The target is the thioredoxin domain of the thiol:disulfide interchange protein DsbD from Haemophilus influenzae: TTTQSAVENMPVSQVKFKQIKNTEELDRTLAENPHSIAMLDLYADWCVACKEFEKLTFSDPQVQQQFQNILLLQVNMTKNSPENKALMERFNVMGLPTILFFDQQNNEIQGSRVTGFMDADAFSNWLKALH

The starting design is a 67-residue minibinder: QQNLSGLDEMFYYFYQKYSRELAELGLDMEDVKEIMDWFFHTQEGTPEEFEKFFRKWLKDLRRYKRR

Modelled complex:
Amino acid sequence: TTTQSAVENMPVSQVKFKQIKNTEELDRTLAENPHSIAMLDLYADWCVACKEFEKLTFSDPQVQQQFQNILLLQVNMTKNSPENKALMERFNVMGLPTILFFDQQNNEIQGSRVTGFMDADAFSNWLKALH
Amino acid sequence: QQNLSGLDEMFYYFYQKYSRELAELGLDMEDVKEIMDWFFHTQEGTPEEFEKFFRKWLKDLRRYKRR
């Protein structure tokens, strides 16, 4: 393989998020997580900060490197469905964006919830601190 | 919560009131319906609270698009 420096400078493919439709699928997917951490991104098509996360933060190579070791999940909250309402109620989600993090026991990591935009440097450091 | 008839009247009111801004931002009726429906079914707010949220949303979107 290439040296550490060469690996860090290589373009990183954008990691794909698994789309979650309901609480049962979430629970099943978390139970099968091969990583130590899972991330659940609740977004909506109209959510400006969510668009900023995608454009400026998630796409950044530093963040993409961290994403290689995280189970990445998304819920599209654009439609007001019973399934979406149940997810918001289960986690007491008050608005968007909201990003939740889960440990190896599938419990939400206390103090880890992100509810506002973070640039790539801040978010990369946030991800590193979850350990 | 608002009944469906009241929500439709509010939708028409806000869509007309902000029509110029919506057109400038390339937003259509469905965009407004989606965010209004989300707000009133998830936030349990008043029309006044929605309007504050909506104005902030338009401002943020304008900033996002200007870049």

The site combines target loop residues, including D45, W46, T78 to N80 and M94 to L96, with helical residues such as V48, K51, E52, K55 and M88. The binder covers it with helices 2 and 3, which both touch the target's W46. All structures and binding effects here are computed predictions, not measurements. Substitutions are always in the binder, and each trial is made on the running best and compared with it.

## Trial 1: Q43T, L61W

In helix 2, Q43 hydrogen bonds to the backbone of the target's M94, while L61 in helix 3 rests against target V48. With Q43T and L61W, predicted binding is improved, and this becomes the running best.

T43 trades the hydrogen bond for packing against M94, and W61 stays on V48. The binder shifts: its W38 gains target M88 and a hydrogen bond to the M77 backbone, its F39 reaches M94, and its H41 loses a hydrogen bond to target N80. Added nonpolar contact may explain the gain, though neither substitution is isolated.

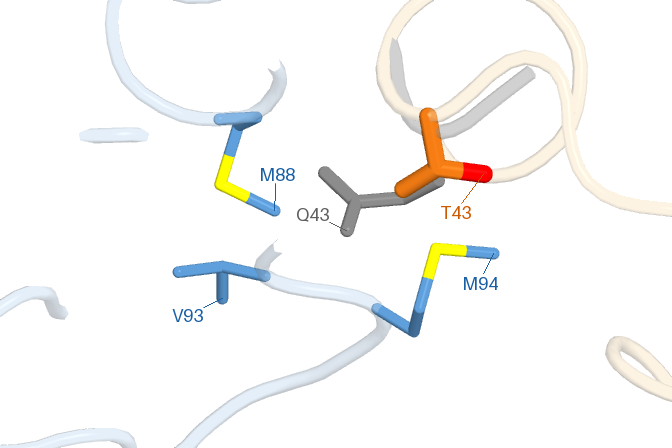
Q43T near target M88, V93 and M94, with the old binder laid onto the new pose (old side chain gray, new orange, target residues blue). Each close-up shows one of several predicted models, with close polar atoms joined by dashes; only those that persist from model to model count as bonds in the text.

## Trial 2: I35F, R67Q

I35 in helix 2 touches target W46. R67, at the binder's tail, now forms a salt bridge with target E52 and lies against L56. The pair I35F and R67Q is predicted to be strongly deleterious and is dropped.

The prediction yields no reliable placement for the binder, so there are no new contacts to explain the result.

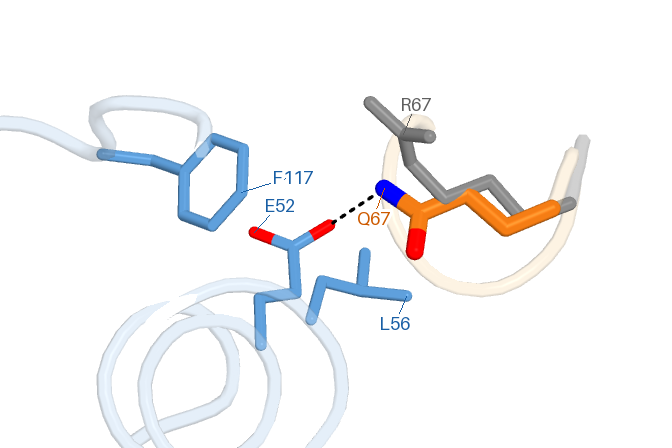
R67Q with target E52, L56 and F117.

## Trial 3: D31L, E34D, W38F

All of these lie in helix 2. D31 has no consistent partner, E34 touches target W46, and W38 contacts W46, M88 and L96 while hydrogen bonding to the M77 backbone. The variant comes out far ahead in the prediction and takes over as the running best.

L31 lies against target D45 and W46, D34 meets T78 and forms a salt bridge with K79, and F38 sits among W46, M88 and G95. The binder shifts again, giving up M94 while its E30 also pairs with K79. Covering the target's tryptophan with leucine and offering acids to its lysine plausibly both help, but the credit belongs to the set.

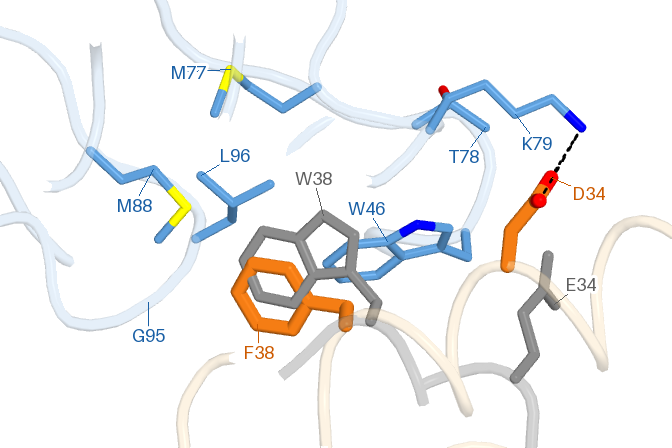
W38F and E34D with target W46, M77, T78, K79, M88, G95 and L96.

## Trial 4: L31K, I35F, F38M

The binder's L31, I35 and F38 all touch target W46, with L31 also on D45 and F38 on M88 and G95. Predicted binding is sharply reduced, so the running best stays.

The replacements all still reach W46, but K31 loses D45 and M38 exchanges G95 for M77. Flexible lysine and methionine may fit this surface less snugly than leucine and an aromatic ring.

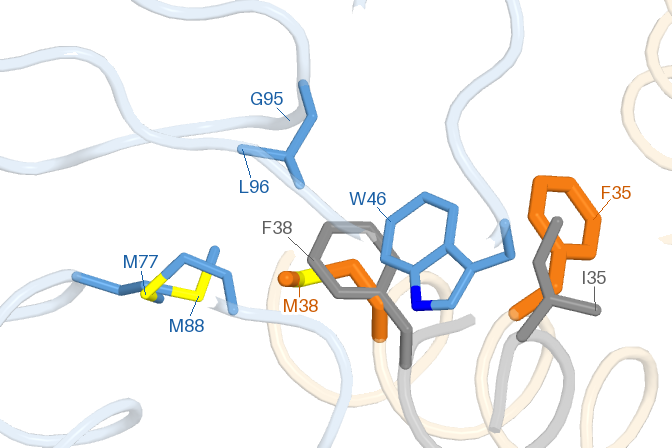
F38M and I35F with target W46, M77, M88, G95 and L96.

## Trial 5: E30S, F38I, Y64A

E30 pairs with target K79, F38 occupies the W46, M88 and G95 patch, and Y64 in helix 3 spans V48, K51, E52 and K55. This combination falls far behind in the prediction and is discarded.

No dependable bound arrangement emerges. Shrinking contact residues on both helices probably removes too much support at once.

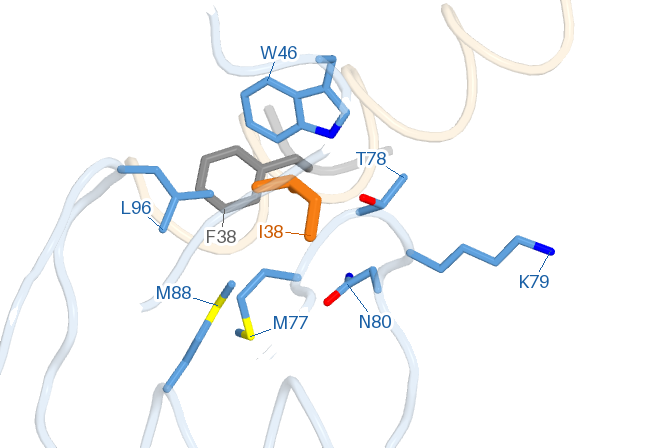
F38I with target W46, M77, T78, K79, N80, M88 and L96.

## Trial 6: E30K, D34S, F38M

E30 and D34 are the acids paired with target K79, and F38 sits beside W46. The set is predicted to be highly deleterious and is not kept.

K30 finds no lasting partner, S34 only grazes W46 and T78, and M38 retains just W46. Losing the charge pairing with K79 is a likely cost, compounded by thinner packing at position 38.

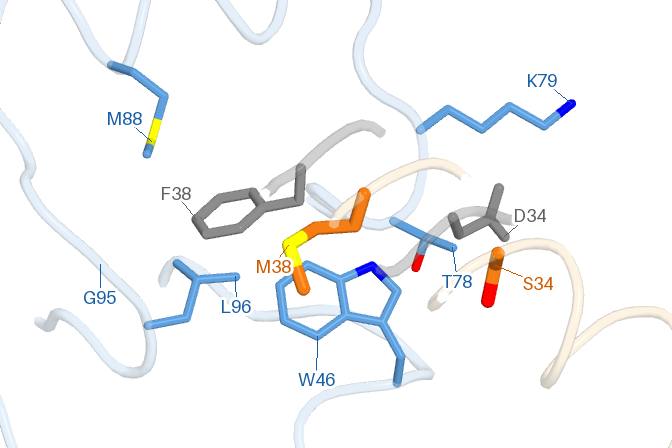
F38M and D34S with target W46, T78, K79, M88, G95 and L96.

## Trial 7: D60L, W61I

In helix 3, D60 and W61 both touch target V48, and W61 also reaches K51. Predicted binding is greatly reduced, leaving the running best in place.

L60 and I61 both keep V48, but the K51 contact goes. Isoleucine may be too short to replace tryptophan's broad ring, and leucine removes a charge near the target's lysines.

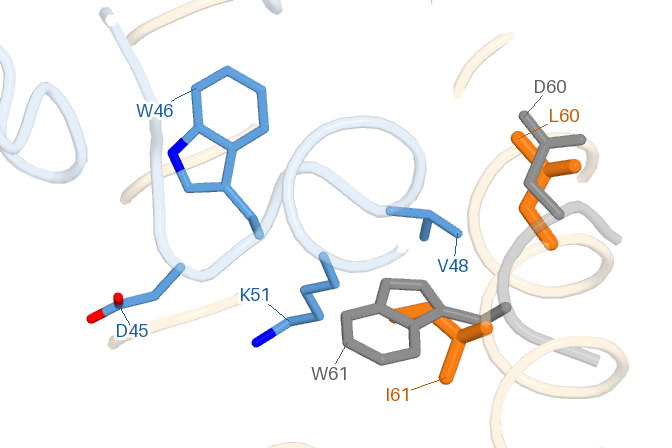
W61I and D60L with target D45, W46, V48 and K51.

## Trial 8: D34G, F38I

D34 contacts target T78 and K79, while F38 reaches W46, M88 and G95. The variant comes out far behind in the prediction and is set aside.

G34 only brushes W46, and I38 loses M88 and G95. Besides removing a salt bridge, glycine tends to destabilize helices, and branched isoleucine probably cannot span the patch as phenylalanine does.

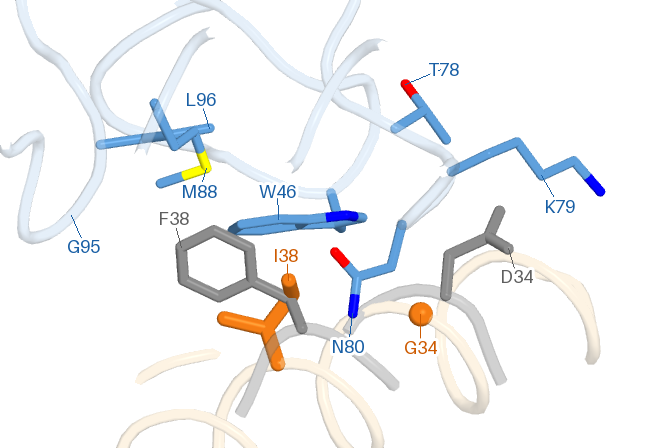
F38I and D34G with target W46, T78, K79, N80, M88, G95 and L96.

## Trial 9: I35M, D60W

I35 rests on target W46 and D60 on V48. Together, I35M and D60W are predicted to be strongly deleterious, and neither is carried forward.

M35 keeps W46, while W60 spreads over V48, A49 and E52 and hydrogen bonds to E52. These broader contacts do not explain the loss. As in trial 7, a large hydrophobic residue replaces D60, which may suit that position poorly.

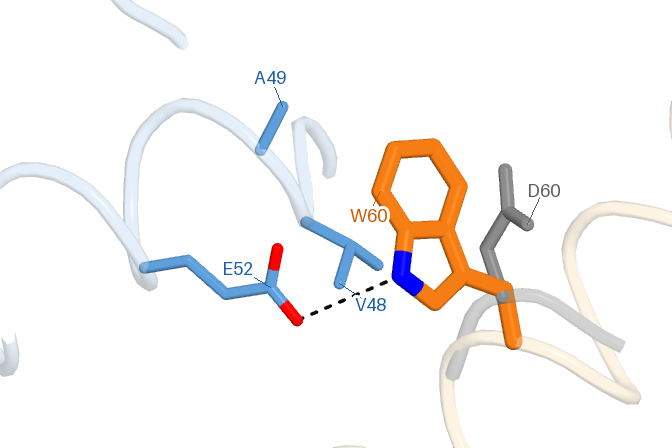
D60W with target V48, A49 and E52.

## Trial 10: F38W, W61K

F38 lies against target W46, M88 and G95, and W61 against V48 and K51. With these substitutions predicted binding is much reduced, and the running best holds.

W38 regains its hydrogen bond to the M77 backbone, but the binder shifts, its L31 leaving D45 and W46 and its E30 leaving K79. K61 touches only V48. The larger ring may displace helix 2, and lysine is an unpromising neighbor for target K51.

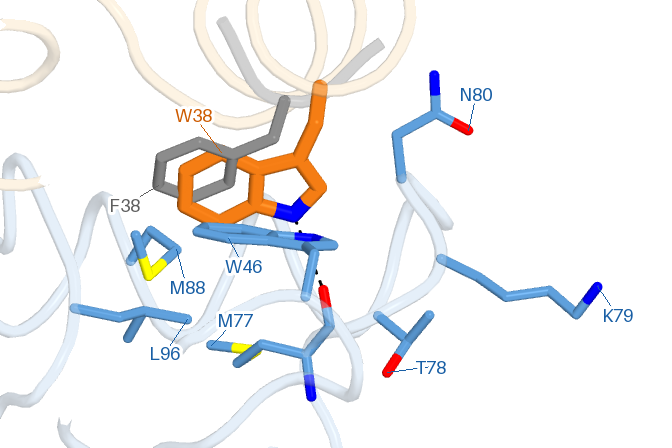
F38W with target W46, M77, T78, K79, N80, M88 and L96.

## Trial 11: D34E, I35R

D34 touches target T78 and pairs with K79, and I35 touches W46. This pair comes out behind in the prediction and is dropped.

E34 preserves the salt bridge and R35 still meets W46, though the binder's R67 loses its bridge to E52. The longer acid may fit less well, or arginine may be a poorer cover for the tryptophan.

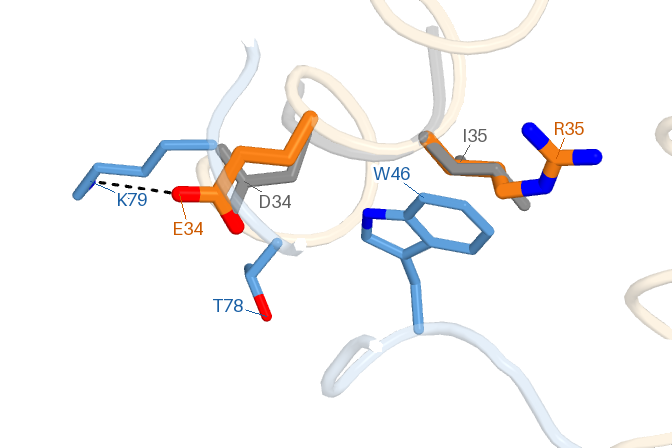
D34E and I35R with target W46, T78 and K79.

## Trial 12: I35F, R67Q

The pair from trial 2 returns on the current background, where I35 touches target W46 and R67 contacts E52 and L56. Predicted binding is improved, making this the running best.

F35 lies against W46, the binder's W61 now reaches W46 too, and Q67 forms a backbone hydrogen bond with target K55. Fuller aromatic enclosure of W46 may outweigh the lost salt bridge to E52. The contrast with trial 2 shows that this pair depends on the helix 2 substitutions from trial 3.

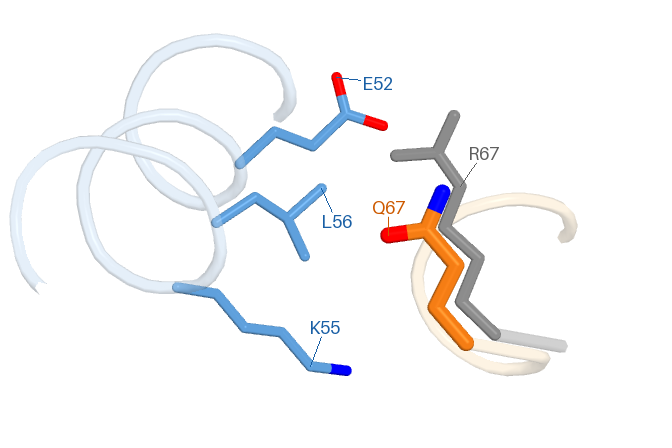
R67Q with target E52, K55 and L56.

## Trial 13: S5R, Y64F

S5 in helix 1 has no regular target contact, whereas Y64 spans target V48, K51, E52 and K55. Predicted binding is essentially unchanged, and the running best stays.

R5 also remains unengaged, and F64 keeps all the tyrosine's partners. The ring seems to matter more than its hydroxyl.

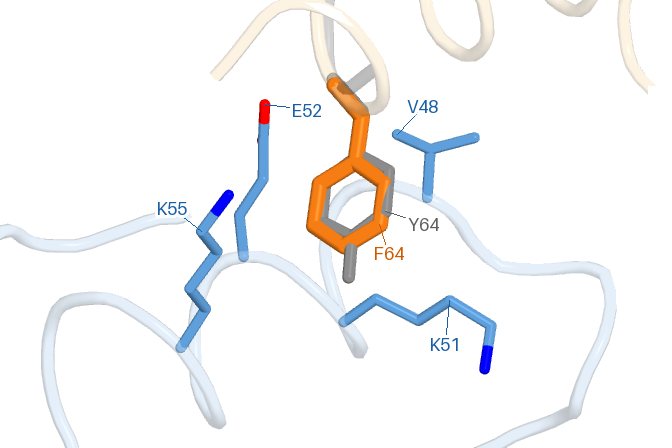
Y64F with target V48, K51, E52 and K55.

## Trial 14: H41S, Y64F

H41 in helix 2 touches and hydrogen bonds to target N80, and Y64 covers the stretch from V48 to K55. The pair is predicted to be about neutral and is not adopted.

S41 keeps the hydrogen bond without the packing, and F64 behaves as before. A small polar residue appears sufficient opposite N80.

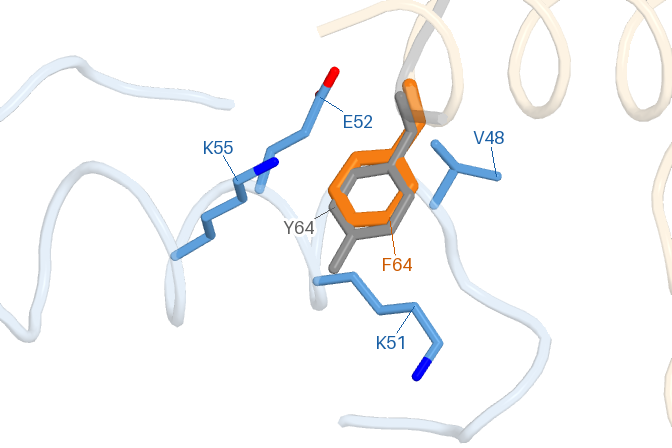
Y64F beside target V48, K51, E52 and K55.

## Trial 15: T42I, W61Y, R66A

T42 in helix 2 grazes target M88 and M94, W61 contacts W46, V48 and K51, and R66 in helix 3 has no stable partner. Predicted binding is reduced, so the set is not kept.

I42 remains marginal and A66 makes no lasting contact. Y61 keeps V48 and K51 but loses W46, although the binder's F39 picks it up. The smaller ring at 61 is a plausible cause.

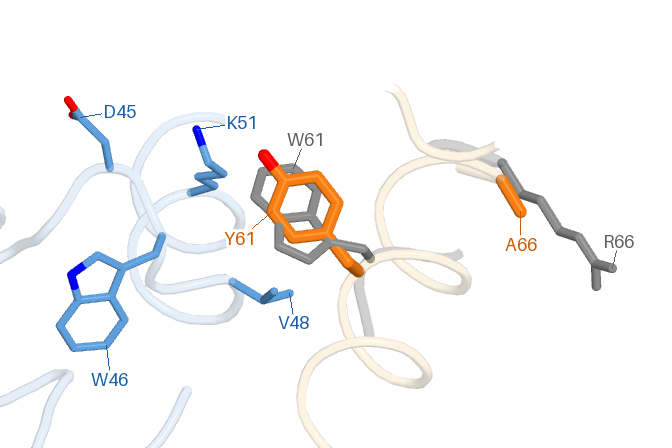
W61Y and R66A with target D45, W46, V48 and K51.

## Trial 16: F11A, F14L

F11 and F14 belong to helix 1, and neither consistently touches the target. The variant comes out roughly level in the prediction, and the running best is retained.

A11 and L14 likewise stay off the interface. The binder's H41 stops packing against N80 and its W61 loses W46 with little effect, so that lost W46 contact alone may not explain trial 15.

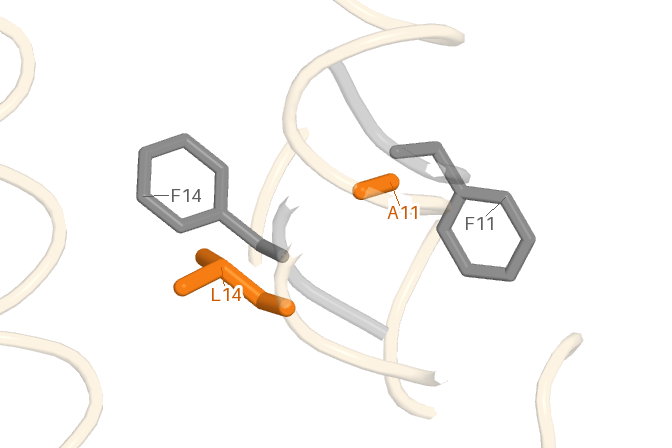
F11A and F14L, with no target residue close enough to be drawn.

## Trial 17: L31A, F38Y, Y64H

L31 covers target D45 and W46, F38 now reaches W46, M88, G95 and L96, and Y64 extends from V48 to K55. The prediction puts this variant far behind, and it is discarded.

A31 loses its contacts, and the binder's F35 leaves W46. Y38 hydrogen bonds to the L96 backbone but loses M88, while H64 no longer reaches K55. The new hydrogen bond probably cannot repay so much lost packing.

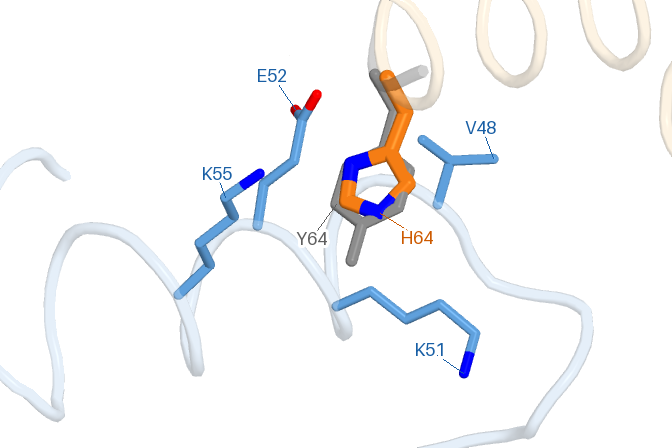
Y64H with target V48, K51, E52 and K55.

## Trial 18: Y64F, R66A

Y64 lies across target V48, K51, E52 and K55, while nearby R66 has no consistent contact. Predicted binding is about unchanged, so the running best stands.

F64 again preserves the contacts, and A66 stays uninvolved. This suggests that the loss in trial 15 comes from T42I, W61Y or both.

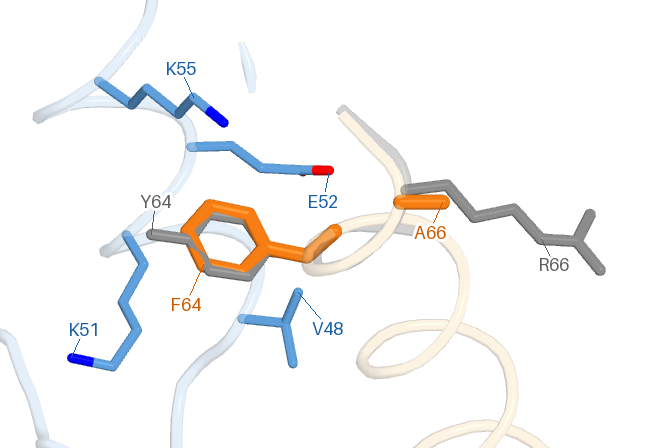
Y64F and R66A with target V48, K51, E52 and K55.

## Trial 19: D34S, Y64D

D34 meets target T78 and K79, and Y64 covers V48, K51, E52 and K55. These substitutions are predicted to be severely deleterious and are dropped.

S34 keeps T78 but loses K79. D64 touches V48 and forms a salt bridge with K55, yet sits near the like-charged E52, and the binder's Q67 loses its hydrogen bond to K55. The new charge pair seems a poor exchange for the aromatic ring and the K79 bridge.

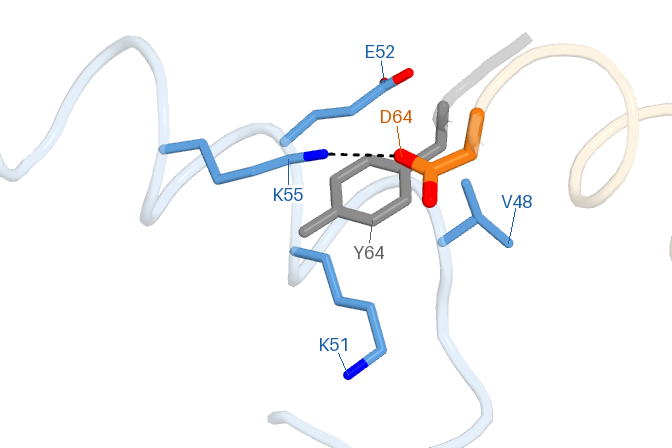
Y64D with target V48, K51, E52 and K55.

## The overall best design

The overall best is the design from trial 12: QQNLSGLDEMFYYFYQKYSRELAELGLDMELVKDFMDFFFHTTEGTPEEFEKFFRKWLKDWRRYKRQ

It carries D31L, E34D, I35F, W38F, Q43T, L61W and R67Q, and comes out far ahead of the start in the prediction, with a confidently modelled interface.

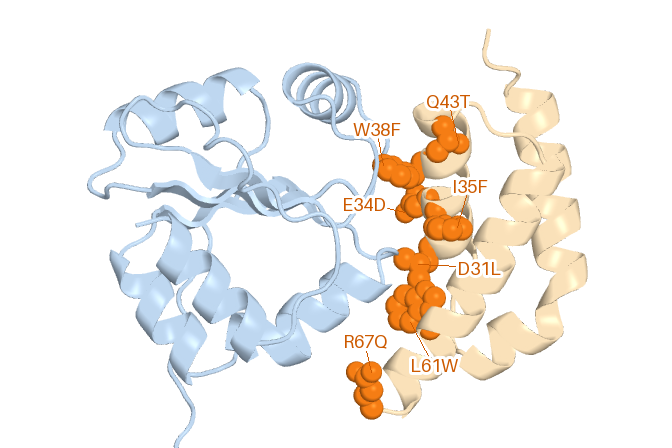
The whole final complex, with the target pale blue, the binder pale orange and side chains that differ from the start as orange spheres.

Most substitutions are tested in groups, so position-level preferences are inferences. The predictions favor enclosing target W46 with nonpolar side chains: binder L31, F35, F38 and W61, plus W57, which also hydrogen bonds to its backbone but is never varied. F38 additionally reaches target M88, G95 and L96. Opposite target K79, they favor acids at binder positions 30 and 34, with aspartate at 34.

Along the target helix from V48 to K55, the predictions favor tryptophan at binder position 61 and tyrosine or phenylalanine at 64, supported by D60 against V48, R63 paired with E52 and Q67 bonded to K55. Histidine or serine serves at 41, opposite target N80, and positions 5, 11, 14 and 66 tolerate the changes tried.

The predictions argue against replacing F38 or W61, removing the acids facing K79, putting lysine or alanine at 31, placing large hydrophobic residues at 60, or exchanging the ring at 64 for something small or polar. They also favor retesting a discarded combination once the surrounding interface has changed.